The starting design was a 71-residue minibinder that lay against an acyl-CoA thioesterase from Eubacteriales, using an N-terminal loop and two helices. Everything said here about structures and binding comes from computed predictions, not measurements.

Target sequence: MYTFERTAKYYETDQMGIVHHSNYIRWFEEARIDLMDQLGLPYRKMEESGVLIPVLGVSCTYKHPIRFDETIVLELEIQNYTGVRFEVVYTGRHKETGLLSCTGVSQHCFTTPELKPVRLKQHFPAWHEAFLRASAEKA

Starting design: GPHLPSAPFFSFLYFLMKRWVEDFLKNGTESQRQYIREELEGFIEDLAEEFGDDPNYKDWKAKTEALIARL

The binder's loop ran along the target's strands, forming backbone hydrogen bonds with Glu87 and Gln107. Helix 1 set Phe9 and Phe12 against target Leu56, and Leu13, Leu16 and Trp20 against target Pro117. From helix 2, Phe43 covered target Val84 and Pro117 to Arg119, while Glu39 and Asp46 formed salt bridges with that arginine.

## Round 1: Position 26

Lys26→Ala had no appreciable predicted effect and was not kept. Neither side chain at this helix 1 position touched the target consistently. Some contacts shifted in the distant N-terminal loop, with no evident link to the mutation.

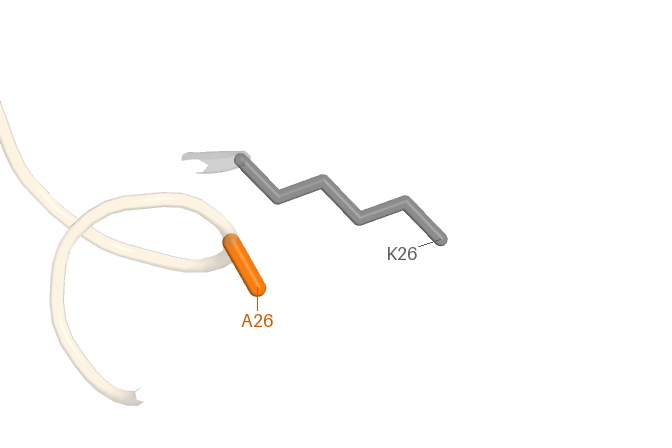
Lys26→Ala, with no target residue near enough to draw; close-ups show old side chains in gray, new ones in orange and target residues in blue. In every panel, a dashed line is a polar contact in that particular model; only those that persist from model to model count as bonds in the text.

## Round 2: Position 23

Asp23→Glu was predicted to boost binding, and the variant became the working design. The aspartate in helix 1 had lacked a stable partner, whereas the glutamate formed a salt bridge with target Lys116. One extra methylene probably brought the same charge within reach.

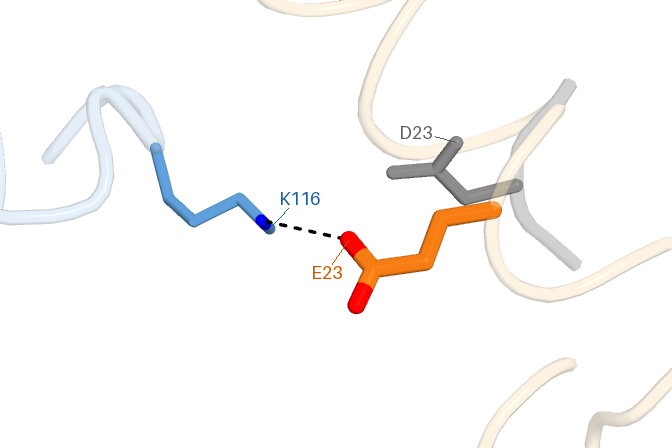
Asp23→Glu beside target Lys116.

## Round 3: Positions 9, 41 and 49

Phe9→Leu + Glu41→Pro + Glu49→Asp scored far below the working design, and no reliable binding arrangement emerged. Phe9 had rested on target Leu56, Val84 and Arg85, while neither glutamate had a lasting contact. Proline lacks the amide hydrogen that a helix needs and may have disrupted helix 2, although it was not tested alone.

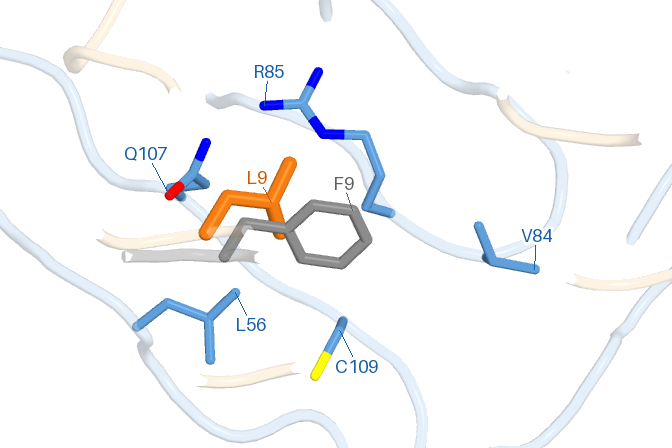
Phe9→Leu with target Leu56, Val84 and Arg85.

## Round 4: Position 17

Met17→Leu scored level with the working design and was set aside. The leucine packed against target Pro117, which methionine had only grazed, but binder Trp20 lost its contact with that proline. One hydrophobic contact seemed to have replaced another.

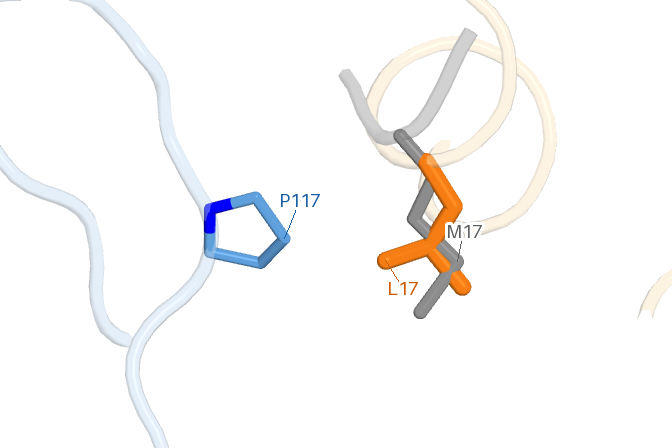
Met17→Leu next to target Pro117.

## Round 5: Positions 1, 9 and 36

The predicted effect of Gly1→Ser + Phe9→Leu + Ile36→Leu was positive, and all three joined Glu23 in the working design. Ser1 gained a backbone hydrogen bond to target Asn80. Leu9 kept target Leu56 and Arg85 but released Val84, which binder Leu13 (leaving target Pro117) and Asp46 now touched. Binder Phe12 also reached target Thr111, while position 36 stayed outside the interface.

No single mutation could be credited. Leucine was evidently acceptable at position 9, however, which pointed to the helix 2 mutations as the trouble in round 3.

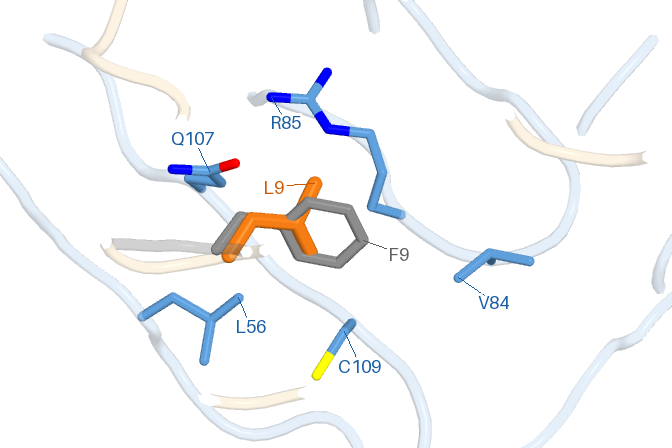
Phe9→Leu among target Leu56, Val84 and Arg85.

## Round 6: Position 39

Glu39→His left predicted binding essentially unchanged, so Glu39 stayed. The glutamate had formed a salt bridge with target Arg119 and a hydrogen bond with His123. Histidine instead leaned on Arg119 and hydrogen-bonded to target Gln122 and the Pro117 backbone, apparently making up for the lost charge pair.

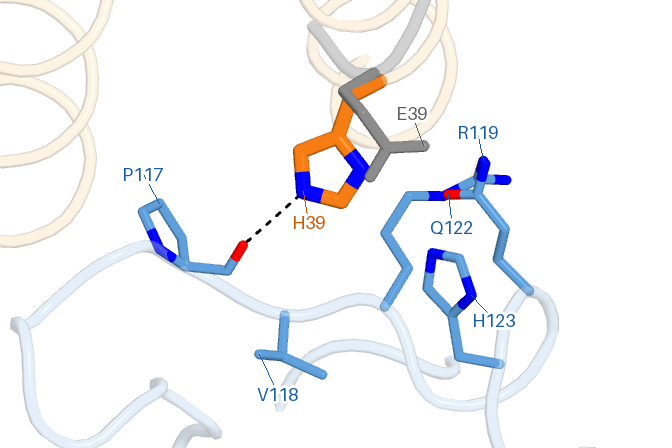
Glu39→His with target Pro117, Arg119, Gln122 and His123.

## Round 7: Positions 4, 16 and 23

Leu4→Met + Leu16→Ile + Glu23→Tyr was predicted to diminish binding sharply. Met4 kept the backbone bond to target Glu87 and spread toward Gly57 and Val58, and Ile16 retained target Leu115 and Pro117. Tyr23, however, found no partner, so the salt bridge to target Lys116 disappeared. That loss plausibly contributed, as may the weaker helix preference of β-branched isoleucine, but the effects could not be separated.

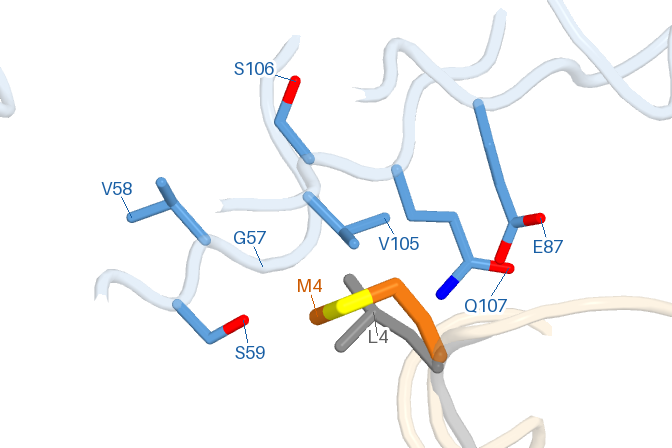
Leu4→Met near target Gly57, Val58, Glu87, Val105 and Gln107.

## Round 8: Positions 12, 38 and 42

Phe12→Gly + Glu38→Arg + Gly42→Val had a strongly negative predicted effect, leaving the binder's placement uncertain. Glycine removed the ring that had covered target Leu56, Cys109 and Thr111, and may also have loosened helix 1. Glu38 had made no regular contact, but Gly42 had brushed target Arg119, so crowding by valine was another possible cause.

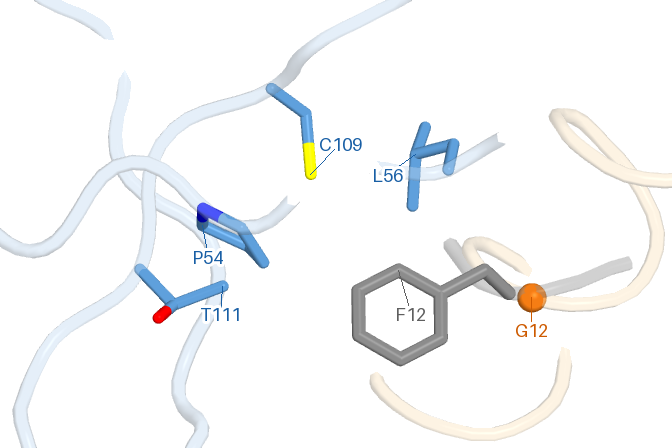
Phe12→Gly, overlaid on the earlier pose, with target Leu56, Cys109 and Thr111.

## Round 9: Position 19

With Arg19→Leu, predicted binding hardly moved, and the arginine was retained. It had hydrogen-bonded to the backbone of target Glu114 while sitting near the like charge of Lys116. Leucine did neither, so losing the bond may have been balanced by relieving the repulsion.

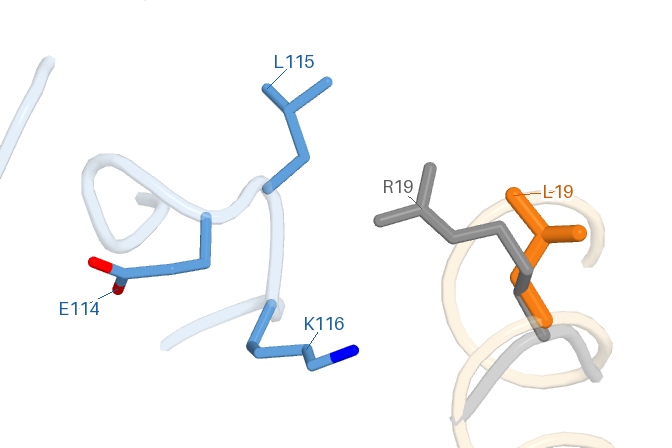
Arg19→Leu near target Glu114, Leu115 and Lys116.

## Round 10: Positions 9, 46 and 47

Leu9→Asn + Asp46→Ser + Leu47→Phe scored far below the working design and yielded no dependable model of the complex. Asparagine put a polar group where leucine had met target Leu56, and serine removed a charge paired with target Arg119. Phenylalanine added bulk where leucine had fitted against target Thr82 and Val84. Any of these could have contributed.

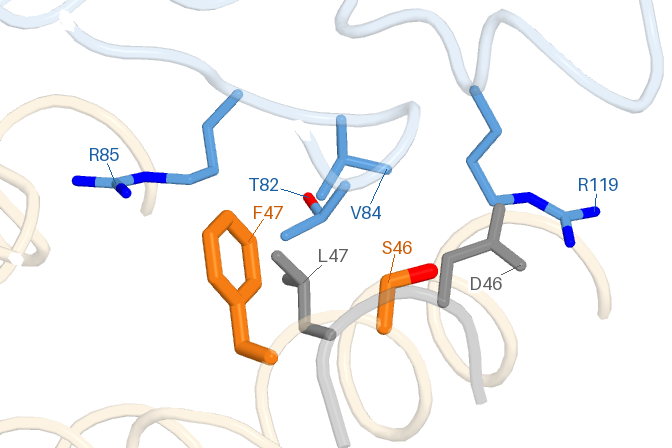
Leu47→Phe and Asp46→Ser with target Thr82, Val84, Arg85 and Arg119.

## Round 11: Positions 3, 5 and 43

For His3→Tyr + Pro5→Tyr + Phe43→Glu, the predicted effect was severely negative, and the binder could not be placed with confidence. His3 had hydrogen-bonded to target Gln79 and Glu87, and the Pro5 backbone to target Gln107. Phe43 had covered target Val84, Pro117, Val118 and Arg119. Placing a carboxylate on that largely nonpolar patch was a likely penalty, though the loop mutations may have added to it.

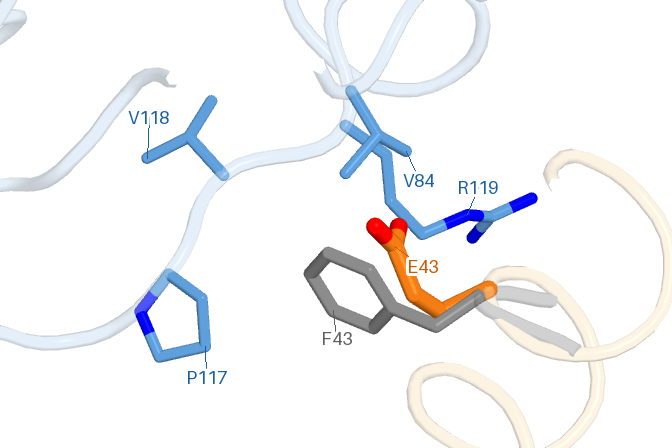
Phe43→Glu, overlaid on the earlier pose, with target Val84, Pro117, Val118 and Arg119.

## Round 12: Position 4

Leu4→Ala was predicted to be roughly neutral and was not adopted. Alanine gave up target Val105 and Ser106 but still touched Gln107 and kept the backbone bond to Glu87. Main-chain pairing therefore seemed to matter more here than side-chain bulk.

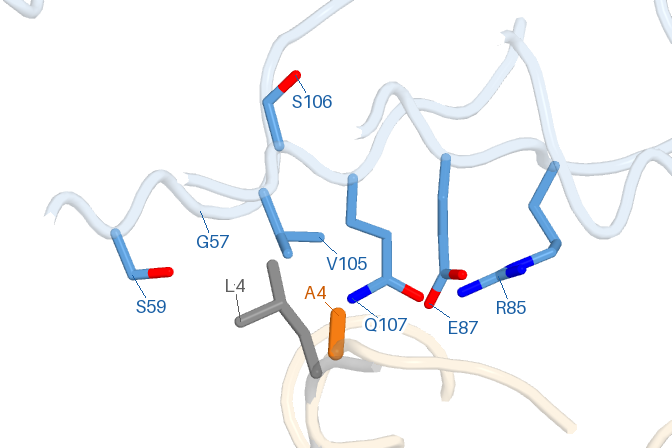
Leu4→Ala with target Glu87, Val105, Ser106 and Gln107.

## Round 13: Positions 4, 13 and 51

Leu4→Lys + Leu13→Met + Phe51→Ile was predicted to diminish binding greatly. Lys4 only skimmed target Asn80, and the loop lost its hydrogen bonds to target Gln79, Asn80 and Glu87. Met13 no longer held target Val84, nor Ile51 target Arg85. With the loop and both helices affected, the drop could not be assigned to one mutation.

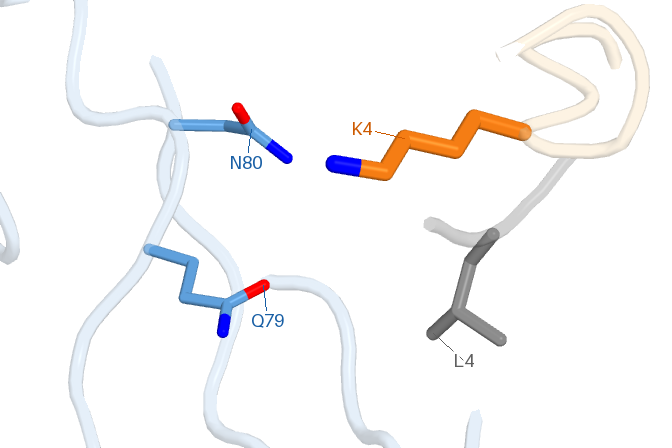
Leu4→Lys, with the old binder overlaid on the new pose, near target Gln79 and Asn80.

## Round 14: Positions 3, 8 and 47

His3→Leu + Pro8→Tyr + Leu47→Phe scored far below the working design. Leu3 preserved the backbone bond to target Glu87 but lost the Gln79 hydrogen bond and the Val89 contact. Tyr8, like proline, scarcely reached target Leu56. Phe47 traded target Thr82 for Arg85, and binder Glu50 left target Asn80. Both variants carrying Phe47 had now fared badly, suggesting a poor fit without establishing one.

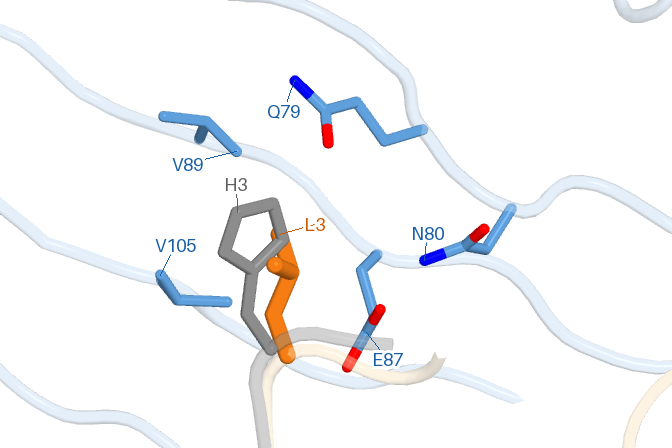
His3→Leu with target Gln79, Glu87, Val89 and Val105.

## Round 15: Positions 1, 9 and 50

Ser1→Gly + Leu9→Phe + Glu50→Gln scored about even with the working design, which stayed in place. Gly1 kept the backbone bond to target Asn80, so that bond did not require serine. Phe9 regained target Val84, and Gln50 added hydrogen bonds to target Arg85 and the Asn80 backbone. The loss of other contacts, including binder Pro5's bond to target Gln107, may have offset these gains.

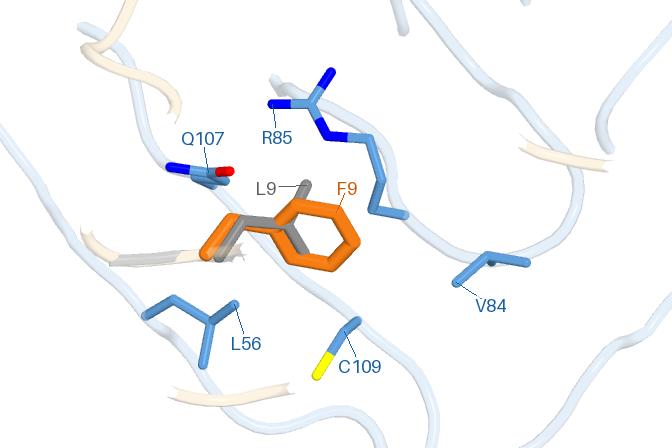
Leu9→Phe with target Leu56, Val84 and Arg85.

## Round 16: Position 42

Gly42→Pro alone had a strongly negative predicted effect, and no convincing complex formed in the model. The glycine had made only glancing contact with target Arg119, but it lay in helix 2 directly before Phe43. Proline probably distorted the segment carrying that ring and the neighboring acids.

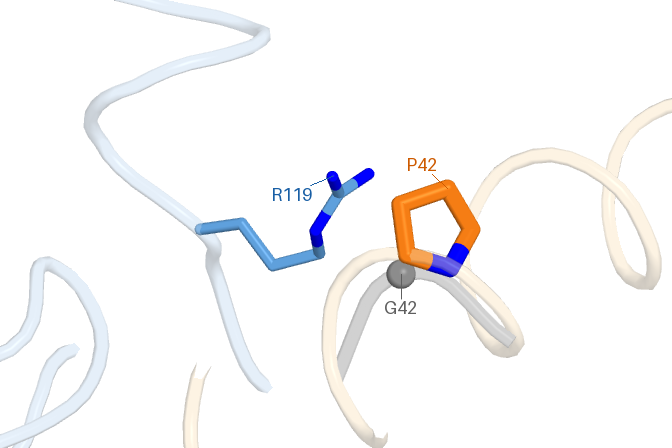
Gly42→Pro, overlaid on the earlier pose, beside target Arg119.

## Round 17: Position 2

Pro2→Ile was predicted to diminish binding. Isoleucine packed against target Val105, where proline had only brushed target Asn80, Arg85 and Glu87. However, binder Ser1 lost its bond to Asn80, and binder His3 its bonds to Gln79 and Glu87. The new contact apparently came at the cost of the loop's alignment, which rigid proline may have helped to maintain.

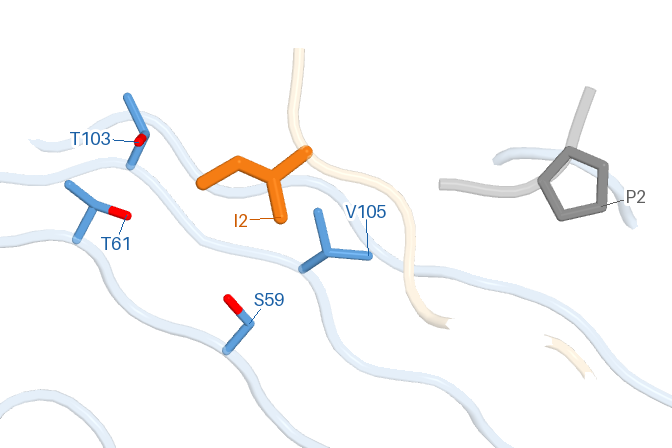
Pro2→Ile, with the old binder overlaid on the new pose, near target Ser59, Thr61, Thr103 and Val105.

## What the target favored

The best design was that of round 5, carrying Gly1→Ser + Phe9→Leu + Asp23→Glu + Ile36→Leu. It scored far above the starting design, and its interface was predicted with confidence.

Final design: SPHLPSAPLFSFLYFLMKRWVEEFLKNGTESQRQYLREELEGFIEDLAEEFGDDPNYKDWKAKTEALIARL

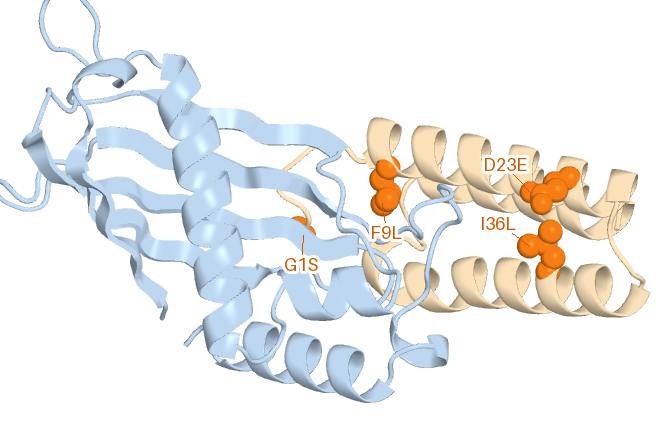
The final complex, with the target in pale blue, the binder in pale orange and side chains that differ from the start as orange spheres.

The predictions favored an N-terminal loop hydrogen-bonded to target Gln79, Asn80 and Glu87, with proline at binder position 2 and histidine at 3. They also favored hydrophobic cover from the helices: leucine or phenylalanine at 9 and Phe12 over target Leu56, Leu16 and Trp20 at target Pro117, and Phe43 and Leu47 around target Val84. Most of these preferences were inferred from contacts and combined mutations.

The clearest single gain came from an acid at binder position 23 long enough to reach target Lys116. Glu39 and Asp46 complemented target Arg119, although histidine served about as well at 39. The binder also tolerated alanine at 4 or 26 and leucine at 17 or 19.

The predictions argued against proline within helix 2 and against trading the loop's hydrogen bonds for extra packing. More tentatively, they disfavored glycine at 12, polar or charged side chains at 9 and 43, and a bulky ring at 47.